# Mutational analysis of a minibinder against 2-amino-thiazoline-4-carboxylic acid hydrolase

The target was 2-amino-thiazoline-4-carboxylic acid hydrolase from Alphaproteobacteria.

Target sequence: MDSDIKLKDELTQKIGVLTRRETEARIIAPFVDALIKTFGKEKITPILEKTVMELARNQGSSLAKEYGSDVSAFLETLKFWTQGGALEIDLLEKSETKLDFNVTRCRYAEMYKALGIQDLGAVLSCNRDAAMIEGFNEGARLDRETTIMGGGECCTFRYTFDNTNEQG

Starting binder sequence: SSDFSDEEEEDIEMKMEMMFEMIEQVLRVFGKYDPDDPKFKEALREVFEDWLAAAKDYIDEDLVEEFREFLEEFLQ

Predicted complex (target, then binder):
Amino acid sequence: MDSDIKLKDELTQKIGVLTRRETEARIIAPFVDALIKTFGKEKITPILEKTVMELARNQGSSLAKEYGSDVSAFLETLKFWTQGGALEIDLLEKSETKLDFNVTRCRYAEMYKALGIQDLGAVLSCNRDAAMIEGFNEGARLDRETTIMGGGECCTFRYTFDNTNEQG
Amino acid sequence: SSDFSDEEEEDIEMKMEMMFEMIEQVLRVFGKYDPDDPKFKEALREVFEDWLAAAKDYIDEDLVEEFREFLEEFLQ
């Protein structure tokens, strides 16, 4: 009951993951804008992306230690991101090797748009997803053709788990 | 365009990591106190001031001052 994931859940339950992302956005965006003015967007954006993806990869590894690293475990952890209706999900397929769903409403995207920084939304939020699954299970990956953040009708999550080397 | 040196890139990465660490401390304050609690703003200001003091060694004074102005608005 008292684990690193449980401690994060308690904080997340009090403030919510959506509020966490908004707090991150409100604080980091002015800082990133100042760096861009000094060094240029082409140089700063990849560094921000790398930093955020590393945080997500580490979070994926931590979740796997607590919940396990298979499809069912990963689906269980998604509750932290969907709670409070922050994501609305249409589950399409679940097996030991696949997890396919569409996100039909993304309040994270709505939040970044309301803050006027939708162009940072992929770097600060959506791009985490591919890194998180890599940290969660080395033999898993995300293929995602569209996102709501990128102007699509939905986010098309297609996870593949390669269980031939899962014990690694 | 000119490339960053390895040292410049690492310096910017460290600054971004410091920002995310400060954000985590802010979130812990949000989780610990209700916004109506007098201790909420006091704790939040302490997080900001501790971060600003540490950041002076690593970022330009103009950037520190610009960010200080933002943080004071955030406390409103």

However plausible, all structures and binding effects described here were computed rather than measured.

## The N-terminal loop and helix 3

The first variant carried glutamine in place of Ser2, in the binder's N-terminal loop, and ranked about level with the starting design. Serine had only grazed target Lys43, whereas the longer glutamine formed a hydrogen bond to the backbone of target Thr38. A bond made so near a potentially mobile chain end may be worth little. The starting design remained the baseline.

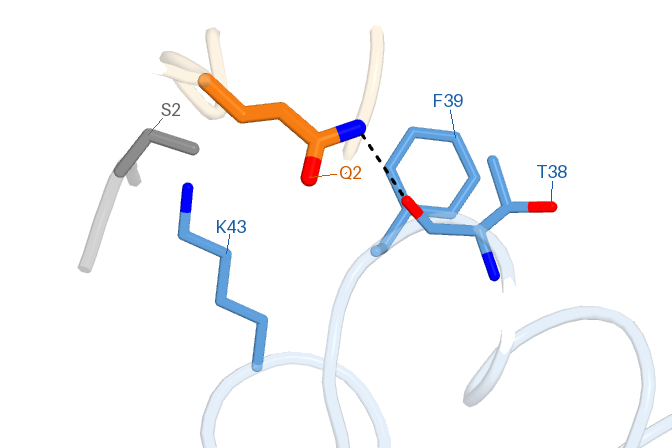
Glutamine (orange) in place of Ser2 (gray), with target Thr38, Phe39 and Lys43 in blue and the old binder superimposed on the new pose. Each close-up shows one of several predicted models, with close polar atoms joined by dashes; the discussion ignores those that don't recur across predictions.

With valine in place of Phe70, in binder helix 3, predicted binding was stronger. Phenylalanine had lain against target Arg26, Ile27 and Pro30, of which valine kept only Arg26. However, binder Phe74, a turn further along, gained contacts with target Thr23 and Ile27, suggesting that the smaller side chain let the neighbouring ring settle more closely. This variant became the baseline.

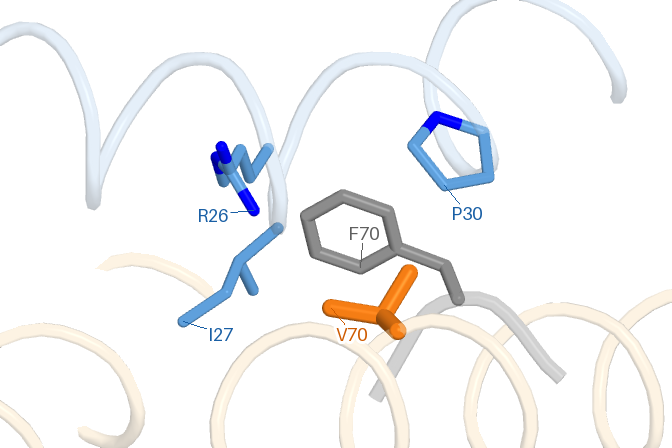
Valine in place of Phe70 beside target Arg26, Ile27 and Pro30, with the old binder superimposed on the new pose.

## The C-terminal part of helix 1

Glutamine in place of Leu27, in binder helix 1, was predicted to be advantageous. Leucine had packed against target Ile15, Arg20 and Thr23. Glutamine retained the packing with Ile15 and Arg20, reached Leu11, and formed hydrogen bonds to Thr23 and to both the side chain and backbone of Arg20. Its amide apparently suited this partly polar surface well enough to outweigh a lost hydrogen bond between the backbone of binder Gly31 and target Lys14. The mutation was carried forward alongside Val70.

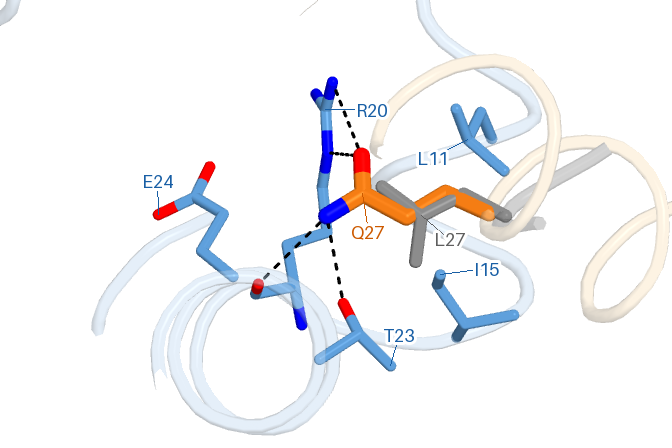
Glutamine in place of Leu27, among target Leu11, Ile15, Arg20, Thr23 and Glu24.

A turn along the same helix, lysine in place of Gly31 ranked worse than the baseline and was discarded. Glycine had made only marginal contact with target Leu11, Lys14 and Ile15, while lysine rested against Leu11 and Lys14 and formed a salt bridge with target Glu10. These gains did not explain the result, although restraining a long, positive side chain beside another lysine may have been costly.

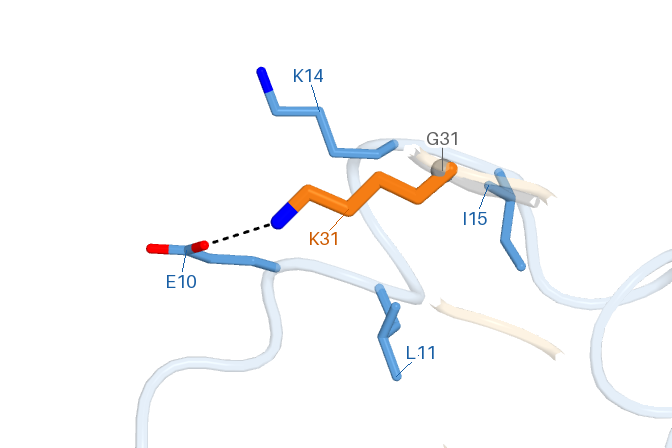
Lysine in place of Gly31, with target Glu10, Leu11, Lys14 and Ile15.

## Acidic positions in helices 1 and 3

Aspartate in place of Glu66, in binder helix 3, was predicted to be tolerated but brought no advantage, so the baseline stood. Both acids lay against target Pro30, and shortening the side chain by a methylene group preserved both the charge and the contact.

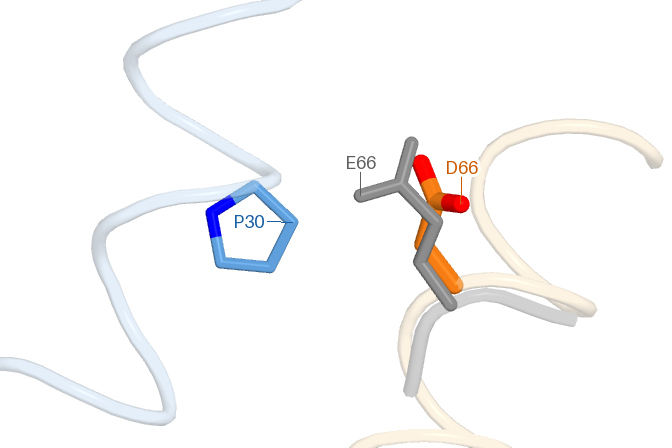
Aspartate in place of Glu66, next to target Pro30.

In binder helix 1, aspartate in place of Glu24 left predicted binding essentially unchanged. The shorter acid still formed the salt bridge with target Arg20, and binder Phe20 picked up a contact with the target's own Glu24. Either acid appeared able to serve the arginine, and the baseline kept glutamate.

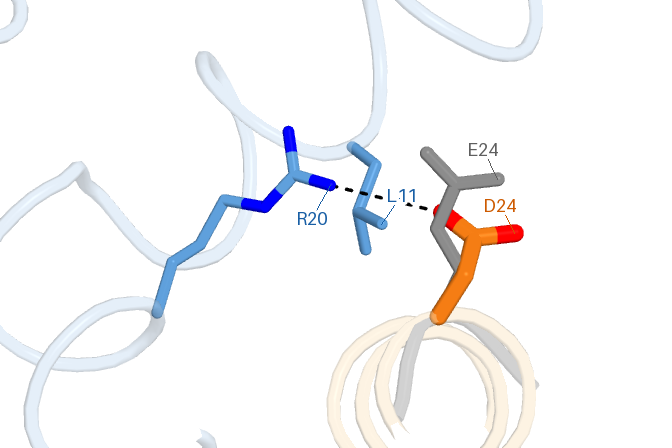
Aspartate in place of binder Glu24, with target Leu11 and Arg20.

The variant with phenylalanine in place of Glu66 ranked far worse and was rejected. The ring still met target Pro30, but the surrounding helix 3 contacts changed. Binder Leu63 lost target Pro30, binder Val70 lost target Arg26, and binder Phe67 shifted from target Ile27 to Phe31. Since aspartate had been tolerated here, the likely difficulty was a bulky ring disturbing its neighbours, though loss of the charge may also have contributed.

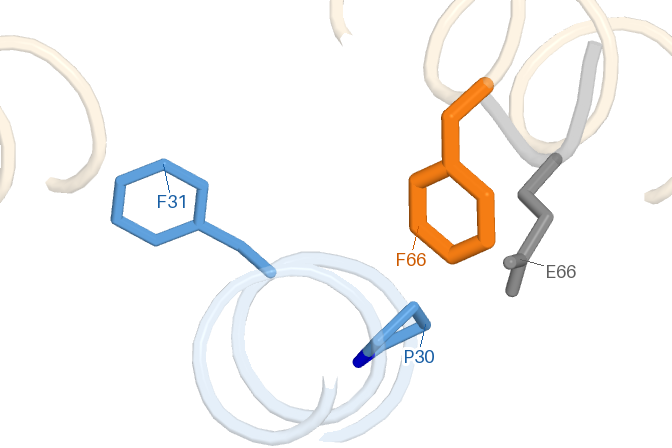
Phenylalanine in place of Glu66, beside target Pro30 and Phe31.

## The aromatic residues of helix 3

Predicted binding was much weaker with tyrosine in place of Phe74. The binder's phenylalanine had spanned target Thr23, Arg26 and Ile27, whereas tyrosine touched only Arg26, and binder Phe67 also lost its hold on Ile27. The added hydroxyl probably could not be accommodated where the ring had sat, for want of either room or a polar partner. Phe74 was retained.

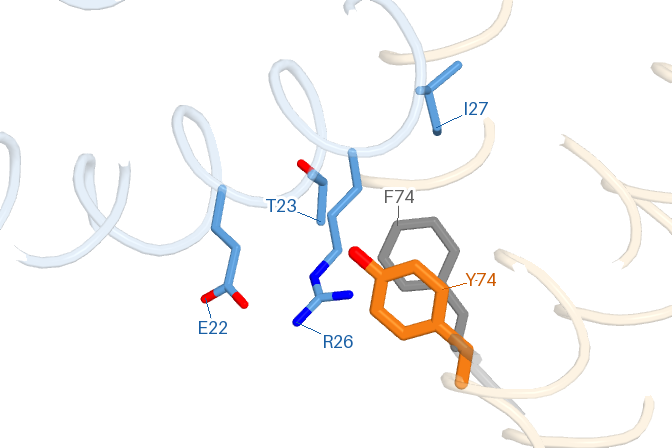
Tyrosine in place of Phe74, with target Glu22, Thr23, Arg26 and Ile27.

Tyrosine in place of Phe67 ranked better than the baseline. The binder's original ring had packed against target Ile27. Tyrosine preserved this contact, added target Pro30, and formed hydrogen bonds to the target backbone at Ile27 and Phe31. Elsewhere, binder Phe20, Phe30 and Ile59 gained contacts with target Glu24, Thr19 and Phe31, respectively, while binder Val70 parted from target Arg26. Backbone partners for the hydroxyl plausibly explained why tyrosine fared so differently here and at position 74. Tyr67 joined Gln27 and Val70 in the baseline.

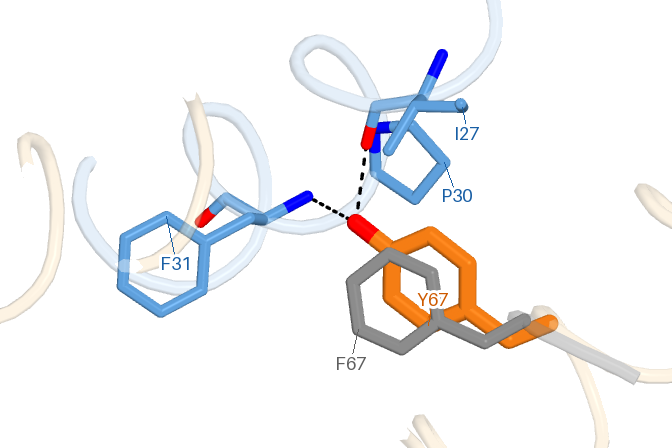
Tyrosine in place of Phe67, with target Ile27, Pro30 and Phe31.

## The start of helix 1 and the preceding loop

Leucine in place of Ile12, in binder helix 1, made little difference to predicted binding and was not adopted. Both isomers contacted target Phe39 and Ile47, with leucine exchanging Ile44 for Leu35. Binder Met16 gained target Phe31 and Thr51, while binder Phe30 and Phe48 lost target Thr19 and Ile27, respectively. The packing seemed to have been redistributed without net benefit.

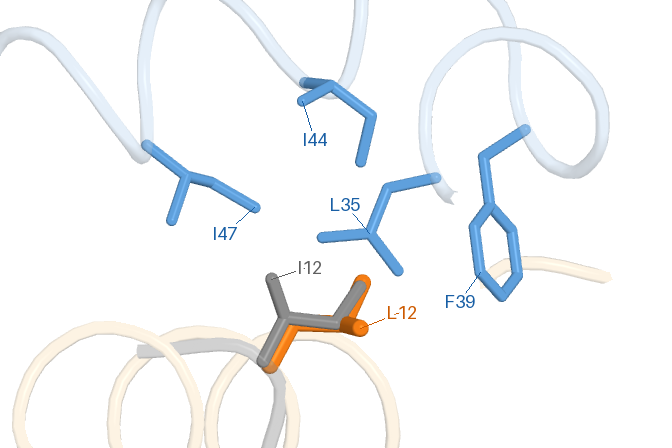
Leucine in place of Ile12, among target Leu35, Phe39, Ile44 and Ile47.

Proline in place of Glu17, further into the helix, was predicted to be damaging. Glutamate had scarcely reached target Thr51, whereas proline packed against it, and binder Met16 again gained target Phe31 and Thr51. However, the salt bridges from binder Asp3 to target Lys43 and from binder Glu13 to target Lys50 disappeared, as did the contact of binder Glu9 with target Ile47. Proline lacks the amide hydrogen needed for helical hydrogen bonding and may have displaced the segment preceding it. The baseline was unchanged.

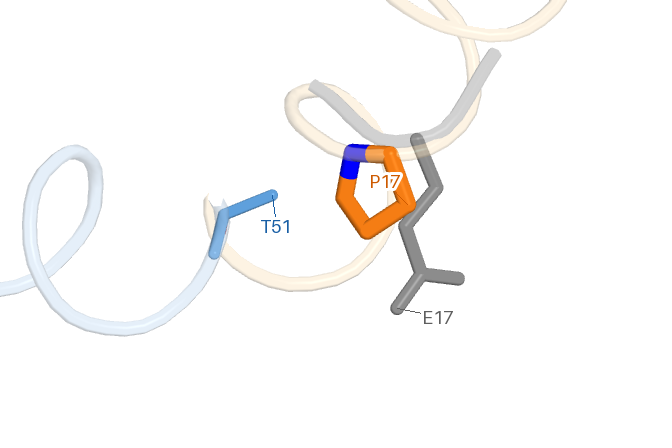
Proline in place of Glu17, next to target Thr51.

A variant with tyrosine in place of Phe4, in the binder's N-terminal loop, ranked about the same as the baseline and was set aside. Phenylalanine had contacted target Phe39, Lys43, Ile44 and Ile47, but tyrosine kept only Lys43, whose salt bridge passed from binder Asp3 to binder Glu8. Binder Phe20 and Phe30 also lost target Glu24 and Thr19, respectively. The contacts did not reveal why these losses cost so little, although the loop may simply have contributed modestly.

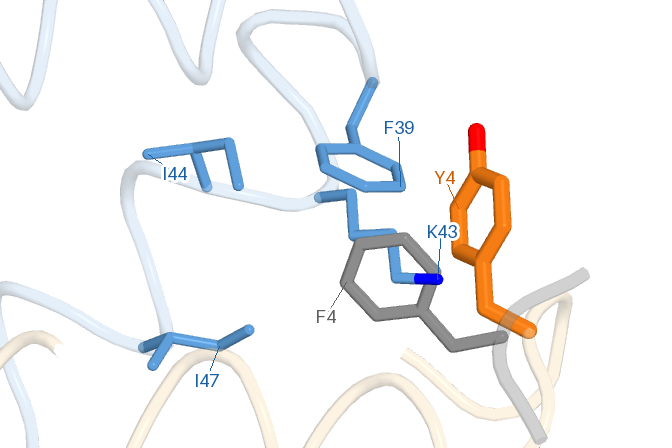
Tyrosine in place of Phe4, with target Phe39, Lys43, Ile44 and Ile47.

## The surfaces around target Ile27 and Lys14

Leucine in place of Phe48, in binder helix 2, was predicted to be severely damaging and was not kept. Both residues touched target Ile27, so the contact changes lay elsewhere. Binder Glu24 lost its salt bridge with target Arg20, and binder Lys15 and Gln27 lost target Phe31 and Leu11, respectively. In return, the backbone of binder Gly31 regained its hydrogen bond to target Lys14, binder Leu63 reached target Ala34, and binder Val70 reached target Pro30. Such scattered changes suggested that the larger ring helped to hold the binder's helices in position.

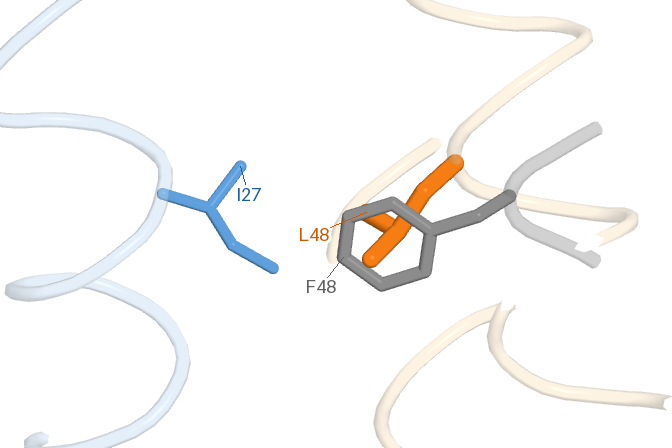
Leucine in place of Phe48, beside target Ile27.

With histidine in place of Phe74, in binder helix 3, the design ranked far worse, and the baseline again stood. Like tyrosine, histidine kept target Arg26 but gave up Thr23 and Ile27. The salt bridge from binder Asp3 to target Lys43 and the contact of binder Phe30 with target Thr19 were also lost. Both of the more polar rings had thus forfeited the same packing, which pointed to a preference for a nonpolar ring.

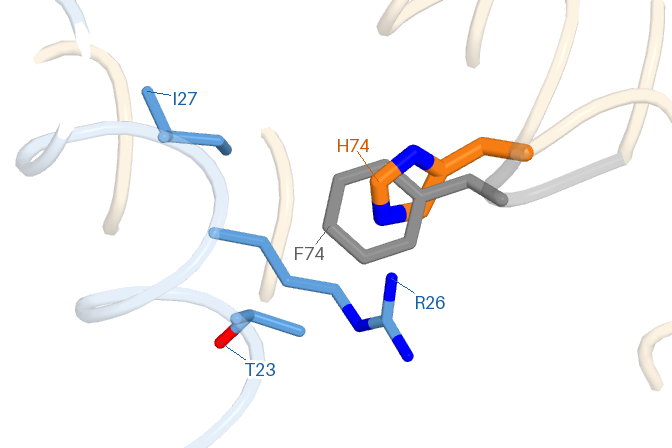
Histidine in place of Phe74, with target Thr23, Arg26 and Ile27.

Alanine in place of Gly31, in binder helix 1, was predicted to be neutral and was not carried forward. Glycine had brushed target Lys14 and Ile15, and the added methyl group settled against Lys14. Binder Tyr58 gained target Phe31, while binder Phe30 lost target Thr19. Taken with the lysine variant, this suggested that the position accepted a small side chain but offered little reward for added contact.

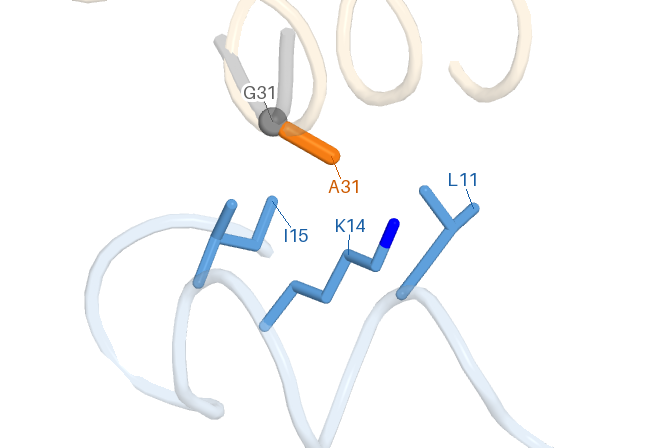
Alanine in place of Gly31, with target Leu11, Lys14 and Ile15.

## The interface as a whole

The best design combined glutamine in place of Leu27, tyrosine in place of Phe67 and valine in place of Phe70. It ranked far better than the starting design, and its interface was predicted with confidence.

Final binder sequence: SSDFSDEEEEDIEMKMEMMFEMIEQVQRVFGKYDPDDPKFKEALREVFEDWLAAAKDYIDEDLVEEYREVLEEFLQ

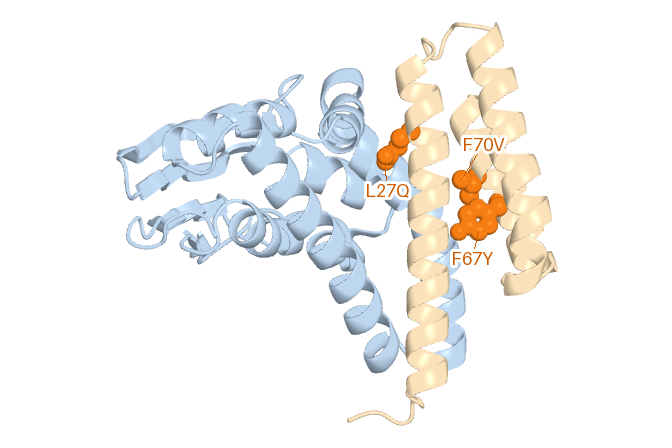
The final complex, with the target in pale blue, the binder in pale orange and the side chains of binder Gln27, Tyr67 and Val70 as orange spheres.

In the final model, binder Ile12, Met16, Met19, Phe20 and Ile23 formed a nonpolar stripe against a target surface that included Ile27, Ile28, Phe31, Ile47 and Leu48, although of these binder positions only 12 was varied. Around this packing, binder Asp3, Glu13, Glu24 and Glu73 paired with target Lys43, Lys50, Arg20 and Arg26, respectively.

The predictions favored polar groups where the target offered hydrogen-bond partners: glutamine at binder position 27, facing target Arg20 and Thr23, and tyrosine at 67, facing the target backbone at Ile27 and Phe31. They also favored phenylalanine at binder positions 48 and 74, both against target Ile27, with the smaller valine at 70. Conservative mutations at 4, 12, 24 and 66 were tolerated without benefit. The choices to avoid, on the same computed evidence, were a more polar ring at 74, leucine at 48, a bulky ring at 66, lysine at 31 and proline within helix 1 at 17.